Point mutations in a minibinder designed against Thioredoxin-T

The target was the thioredoxin domain of Thioredoxin-T from Drosophila melanogaster.

Target sequence: VYPVRNKDDLDQQLILAEDKLVVIDFYADWCGPCKIIAPKLDELAHEYSDRVVVLKVNVDENEDITVEYNVNSMPTFVFIKGGNVLELFVGCNSDKLAKLMEKHAG

Starting minibinder sequence: GKSREEVRAAILRVIATLSEDYRRLYSRILEREYAGFRRDNPDRGRLSLDGAIALLNRVAGAAVDESPNVVPIYRQMRHALEALFAQ

Here is the predicted structure of the unmutated complex.
Amino acid sequence: VYPVRNKDDLDQQLILAEDKLVVIDFYADWCGPCKIIAPKLDELAHEYSDRVVVLKVNVDENEDITVEYNVNSMPTFVFIKGGNVLELFVGCNSDKLAKLMEKHAG
Amino acid sequence: GKSREEVRAAILRVIATLSEDYRRLYSRILEREYAGFRRDNPDRGRLSLDGAIALLNRVAGAAVDESPNVVPIYRQMRHALEALFAQ
């Protein structure tokens, strides 16, 4: 899972992803549910490495990105393909995260 | 540094700006977490900015499961603490 440094870095990663699904994990170090789901996200990132780019954004370090994507609670997963936001998922339900990744990776 | 009472007061000032339901929620959380913070850190009557952020993170961590708007509220509180320590 790639830790995004700033907005320019995010924009570069979105371009490099081309046709692949991009999943952005918005998190904070003080967010317990974010820590609970992180191992599952790492597993999925490896499983889908040929079709999905998984990024993470620390909301405390990236206020501009966080506001741009209208992130209000955590964890929030934003699914993007071809530069277009497909869906936002809020919560730490690992089965739902896996289902959404399979749905959009196709 | 600032006293831990000053830090608590800065967080309370942000809470005072929230809608009634959020004021009640965050006030309850702050009361509980500040009491716990004092119990866990009896010798820390004065805080650095990092210490103040540790208290804030305790409050936010407790709120994350109960508040649909914790991210922007945390940002307001963090900005308030940064402003406090800039003076």
């Amino acid at each position: 899972v790639y830790p995004v440094r700033n907005k320019d870095d995010l924009d570069q990663q979105l371009i490099l992803a081309e046709d692949k699904l991009v999943v952005i994990d918005f998190y904070a170090d003080w967010c317990g549910p974010c820590k609970i789901i992180a191992p599952k996200l790492d597993e999925l990132a490896h499983e889908y490495s040929d079709r999905v780019v998984v990024l993470k954004v620390n909301v405390d370090e990236n206020e501009d990105i966080t506001v741009e994507y209208n992130v209000n609670s955590m964890p929030t997963f934003v699914f993007i393909k071809g530069g277009n936001v497909l869906e936002l998922f809020v919560g730490c339900n690992s089965d739902k995260l896996a289902k959404l990744m399979e749905k959009h990776a196709g | 540094g600032k006293s831990r009472e000053e830090v608590r007061a800065a967080i309370l000032r942000v809470i005072a700006t929230l809608s009634e339901d959020y004021r009640r929620l965050y006030s309850r959380i702050l009361e509980r977490e500040y009491a716990g913070f004092r119990r866990d850190n009896p010798d820390r009557g004065r805080l650095s900015l990092d210490g103040a952020i540790a208290l804030l993170n305790r409050v936010a961590g407790a709120a994350v499961d109960e508040s649909p708007n914790v991210v922007p509220i945390y940002r307001q509180m963090r900005h308030a603490l940064e402003a406090l320590f800039a003076q």

All structures were computed, and the effects on binding drawn from them were predictions that no experiment had tested.

1. G61A added a methyl group to Gly61, in binder helix 3, which only grazed target Trp30. The mutant was a comparable predicted binder to the starting design, which remained the parent. Ala61 made the same marginal contact, suggesting that the methyl fitted but buried little surface.

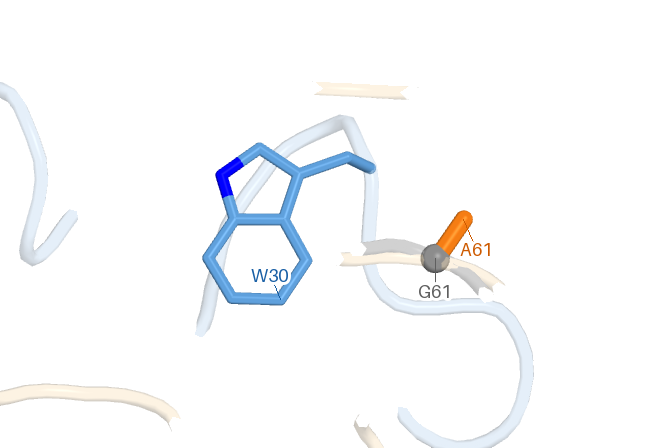
G61A beside target Trp30, with the old side chain in gray, the new one in orange and the target in blue. Each close-up shows one of several predicted models, with close polar atoms joined by dashes; the text goes by what most predictions agree on, which may be fewer bonds.

2. G61L placed leucine at the same position on the edge of target Trp30. This made a far poorer predicted binder. Leu61 merely brushed target Trp30, Gly32 and Pro33, while binder Val64, Tyr74 and Arg75 lost, respectively, packing on target Trp30, packing on Asp60 and a salt bridge to Glu63. Since alanine was tolerated, the larger side chain probably shifted the binder on the target.

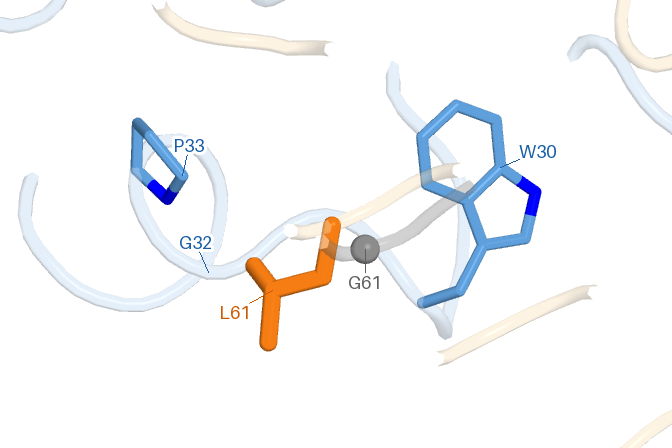
G61L with target Trp30, Gly32 and Pro33.

3. P72L replaced Pro72, early in binder helix 4, which rested against target Asn72. The result was a poorer predicted binder. Leu72 found no consistent partner on the target. The compact proline ring may have both supplied a contact and stiffened the backbone beside binder Val70 and Val71, which formed main-chain hydrogen bonds with target Asn72.

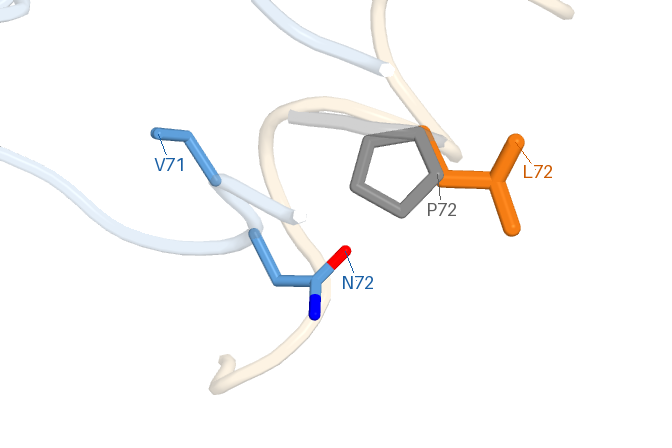
P72L with target Val71 and Asn72.

4. D65M exchanged Asp65 of binder helix 3, in faint contact with target Pro33, for methionine. The mutant was a slightly better predicted binder and became the parent. Met65 packed against that proline, whose nonpolar ring presumably suited a flexible hydrophobic side chain better than a short, charged one.

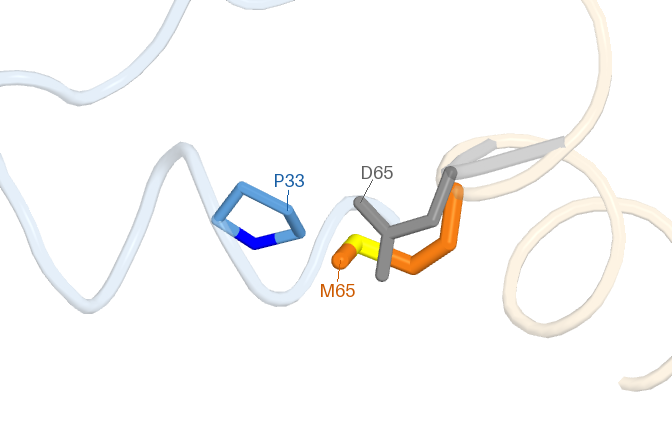
D65M with target Pro33.

5. R78Y put an aromatic ring in place of Arg78, in binder helix 4, which scarcely reached target Asp60. A far poorer predicted binder resulted. The complex could not be modeled reliably, so contacts offered no explanation. The arginine's positive charge may have mattered near acidic target Asp60 and Glu63, or the rigid ring may have fitted badly.

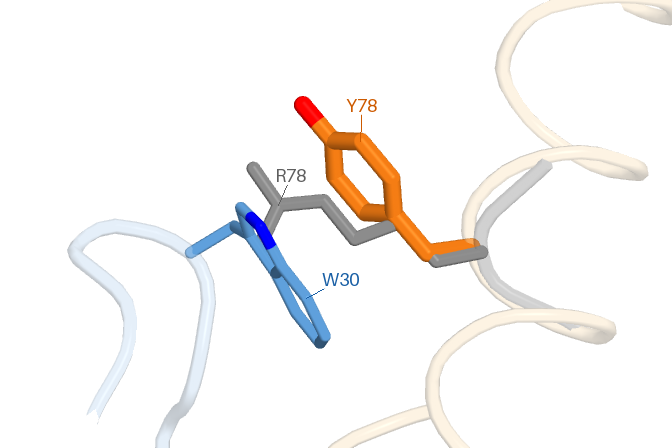
R78Y with target Trp30, the parent superimposed on the mutant's pose.

6. Y74N shortened Tyr74 of binder helix 4, which lay against target Trp30 and Asp60. As a slightly better predicted binder, this mutant was carried forward. Asn74 still packed on the tryptophan and now hydrogen-bonded to the aspartate. The hydrogen bond from binder His79 to target Glu63, seen in the starting design, reappeared, although binder Val64 lost its packing on target Pro33. A smaller polar residue seemed to fit this partly aromatic, partly acidic site more easily.

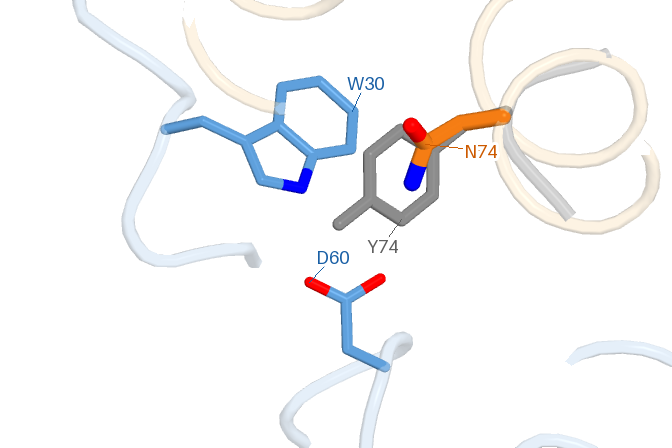
Y74N with target Trp30 and Asp60.

7. N74H changed that position again, replacing the asparagine that touched target Trp30 and bonded to Asp60. The mutant was a better predicted binder and took over as parent. His74 kept the tryptophan contact without the hydrogen bond, while binder Val64 regained target Pro33 and binder Val71 packed on the target's own Val71. The bond to target Asp60 was evidently dispensable. A ring smaller than tyrosine's may have preserved aromatic packing while letting neighboring residues settle.

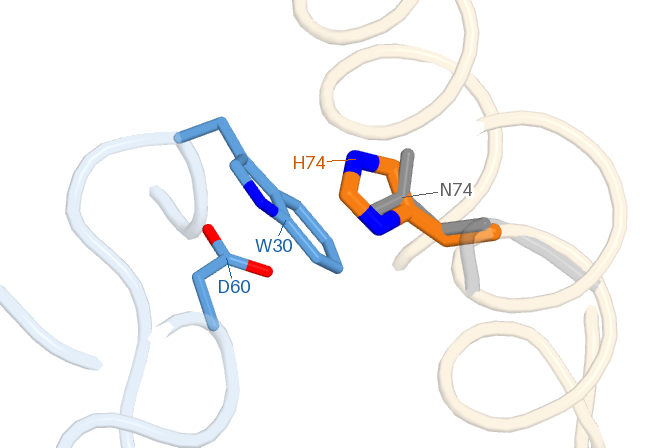
N74H with target Trp30 and Asp60.

8. S19P introduced proline at Ser19, a binder loop residue with no regular target contact. The mutant was neither a better nor a poorer predicted binder. Pro19 also stayed out of the interface, so any stiffening of the loop apparently mattered little.

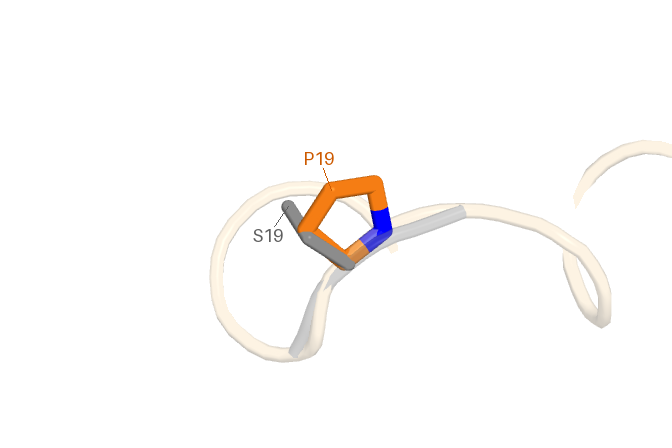
S19P, with no target residue near enough to be shown.

9. Q76M altered Gln76, which lay in binder helix 4 without steadily engaging the target. Predicted binding was essentially unchanged, and the parent was kept. Met76 likewise had no lasting contact, probably leaving its hydrophobic surface unused. Binder Val64 gained packing on target Met74, to no evident benefit.

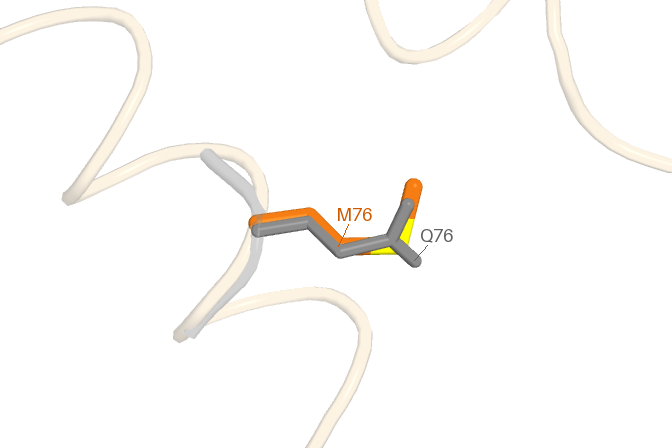
Q76M, with no target residue within drawing range.

10. A60V enlarged Ala60 of binder helix 3, which sat against target Trp30. This mutant was a poorer predicted binder. Val60 retained the contact, and two interactions appeared: a backbone hydrogen bond from binder Pro68 to target Ser73, and a salt bridge from binder Arg75 to target Glu63. However, binder His79 lost its hydrogen bond to that glutamate. Valine branches next to the backbone, which is unfavorable in helices and may have disturbed the fit against the tryptophan.

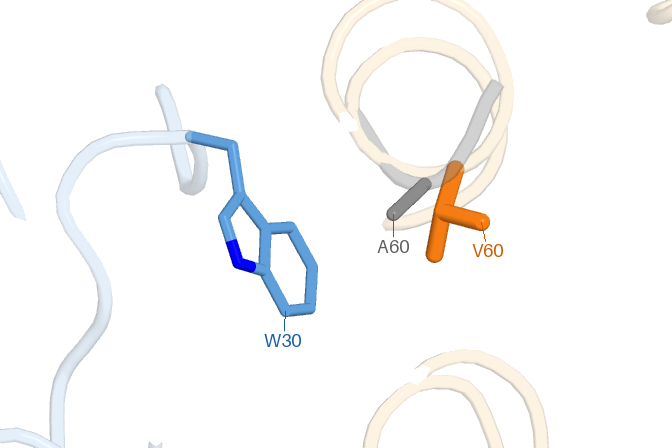
A60V with target Trp30.

11. V70M lengthened Val70 of binder helix 4, which touched target Trp30 and shared a main-chain hydrogen bond with target Asn72. The change gave a poorer predicted binder. Met70 kept both interactions, and the backbone of binder Pro68 gained a hydrogen bond to target Ser73, so the contacts did not account for the decline. Compact valine possibly filled this space more neatly.

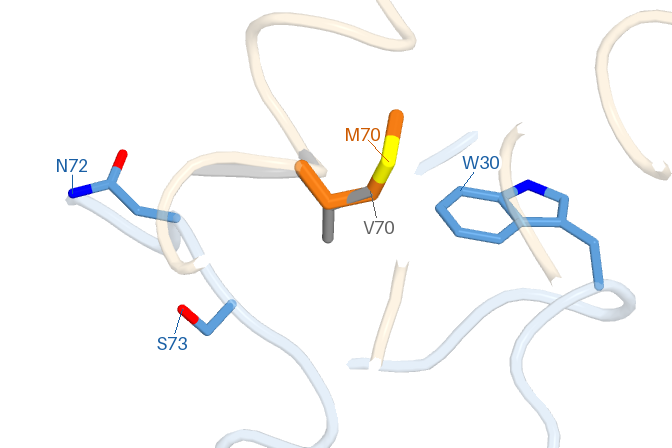
V70M with target Trp30, Asn72 and Ser73.

12. P68A removed the ring of Pro68, in the binder loop before helix 4, which skimmed target Asn72 and Ser73. Mutant and parent were similar predicted binders. Ala68 touched the same residues just as lightly, implying that proline's rigidity was not essential here.

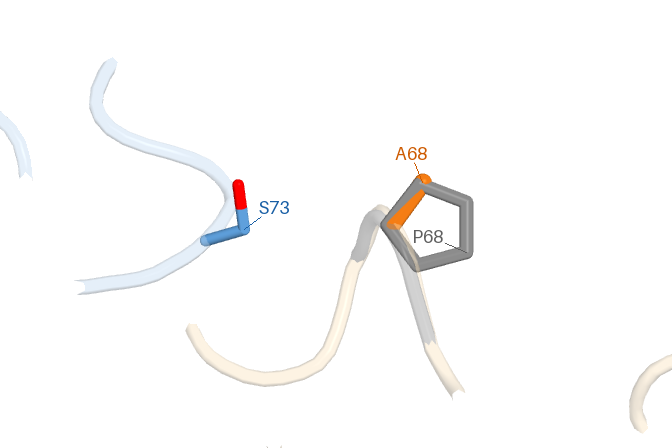
P68A with target Ser73.

13. A60W substituted tryptophan for binder Ala60, whose methyl group met target Trp30. The mutant was a far poorer predicted binder, and no trustworthy bound arrangement emerged. A bulky, rigid indole probably could not be accommodated between the helix and the target's tryptophan.

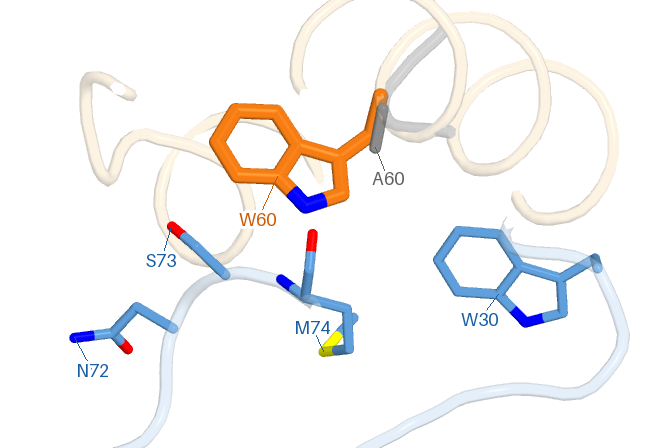
A60W with target Trp30, Asn72, Ser73 and Met74, the parent overlaid on the mutant's pose.

14. R75T replaced Arg75 of binder helix 4, which in this parent packed on target Glu63 without a salt bridge. Predicted binding stayed about level, and arginine was retained. Thr75 maintained the packing, suggesting that neither length nor positive charge was required.

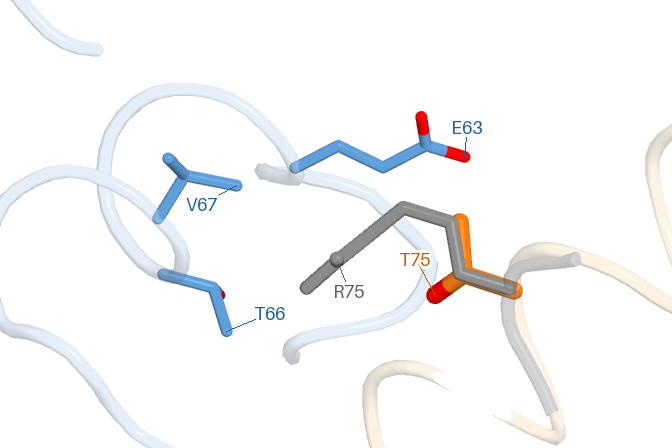
R75T with target Glu63, Thr66 and Val67.

15. P68E brought a negative charge to the binder loop, where Pro68 lightly touched target Asn72 and Ser73. The outcome was a roughly equivalent predicted binder, which was not adopted. Glu68 remained peripheral to both residues, although packing between binder Val71 and target Val71 was lost. As with alanine, the side chain here seemed to contribute little.

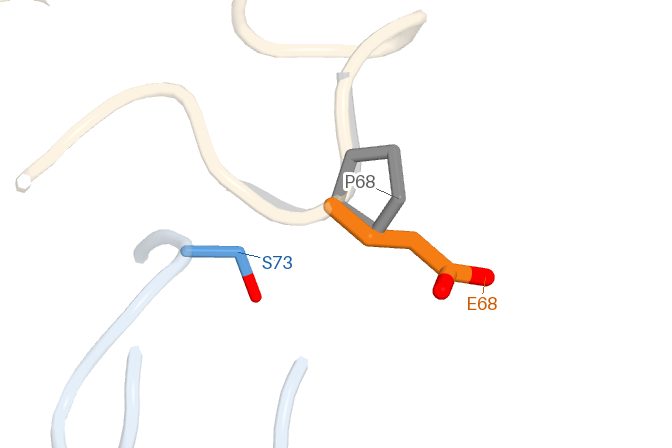
P68E with target Ser73.

16. R75L set leucine where binder Arg75 leaned on target Glu63. It proved a poorer predicted binder. Leu75 kept that contact, binder Asn57 gained a hydrogen bond to target Trp30, and binder Arg78 gained packing and a salt bridge with target Asp60. Binder Val71 lost its contact with target Val71, but the same loss had been tolerated in P68E. Given that threonine was acceptable, a likelier cause was the placement of a wholly nonpolar side chain against a carboxylate.

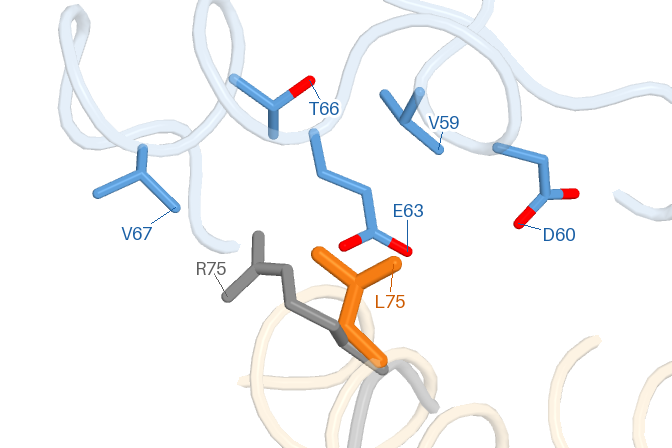
R75L with target Val59, Asp60, Glu63, Thr66 and Val67.

17. A60M gave binder Ala60, in contact with target Trp30, a long unbranched side chain. The mutant was about as good a predicted binder as the parent, which it did not replace. Met60 still lay against the tryptophan. Binder Asn69 gained backbone hydrogen bonds to target Asn72 and Ser73, and binder Arg78 formed a salt bridge with target Glu63. Shape therefore seemed to matter more than size alone, with flexible methionine adapting where valine and tryptophan could not.

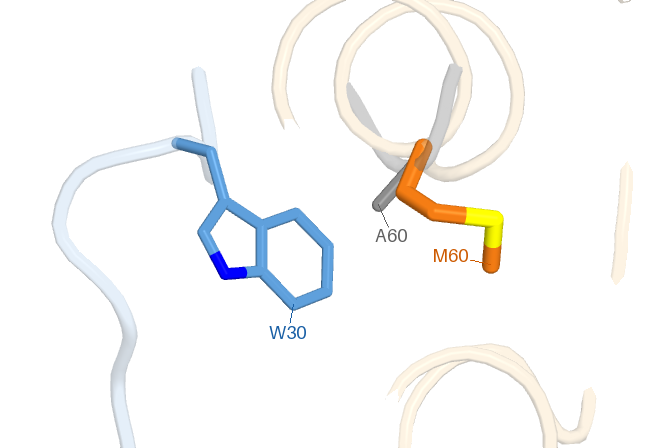
A60M with target Trp30.

The best design was mutant 7, which combined D65M with Y74H, the latter reached through asparagine. It was a far better predicted binder than the starting design, and its interface was modeled with confidence.

Final minibinder sequence: GKSREEVRAAILRVIATLSEDYRRLYSRILEREYAGFRRDNPDRGRLSLDGAIALLNRVAGAAVMESPNVVPIHRQMRHALEALFAQ

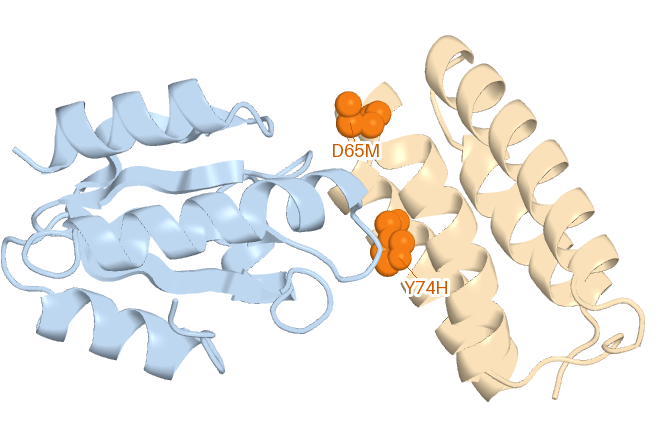
The whole final complex, with the target in pale blue, the binder in pale orange and the side chains that differ from the start as orange spheres.

Overall, the predictions favored a binder that surrounded target Trp30, using its own Asn57, Ala60, Val64, Val70 and His74, and covered target Pro33 with hydrophobic Val64 and Met65. Binder Val70 and Val71 paired with the backbone of target Asn72, with binder Pro72 packed alongside, and the second valine also reached target Val59, Val71, Ser73 and Met74. Toward acidic target Asp60 and Glu63, the favored binder was polar, with histidine at 74 in preference to asparagine or tyrosine, arginine or threonine at 75, arginine at 78 and a hydrogen-bonding histidine at 79.

On the binder, the predictions favored keeping alanine or flexible methionine at 60, glycine or alanine at 61, valine at 70 and proline at 72, while positions 19, 68 and 76 tolerated the mutations tried. They disfavored valine or tryptophan at 60, leucine at 61, 72 or 75, methionine at 70 and tyrosine at 78. Added hydrophobic bulk improved predicted binding only where it replaced a charge beside target Pro33.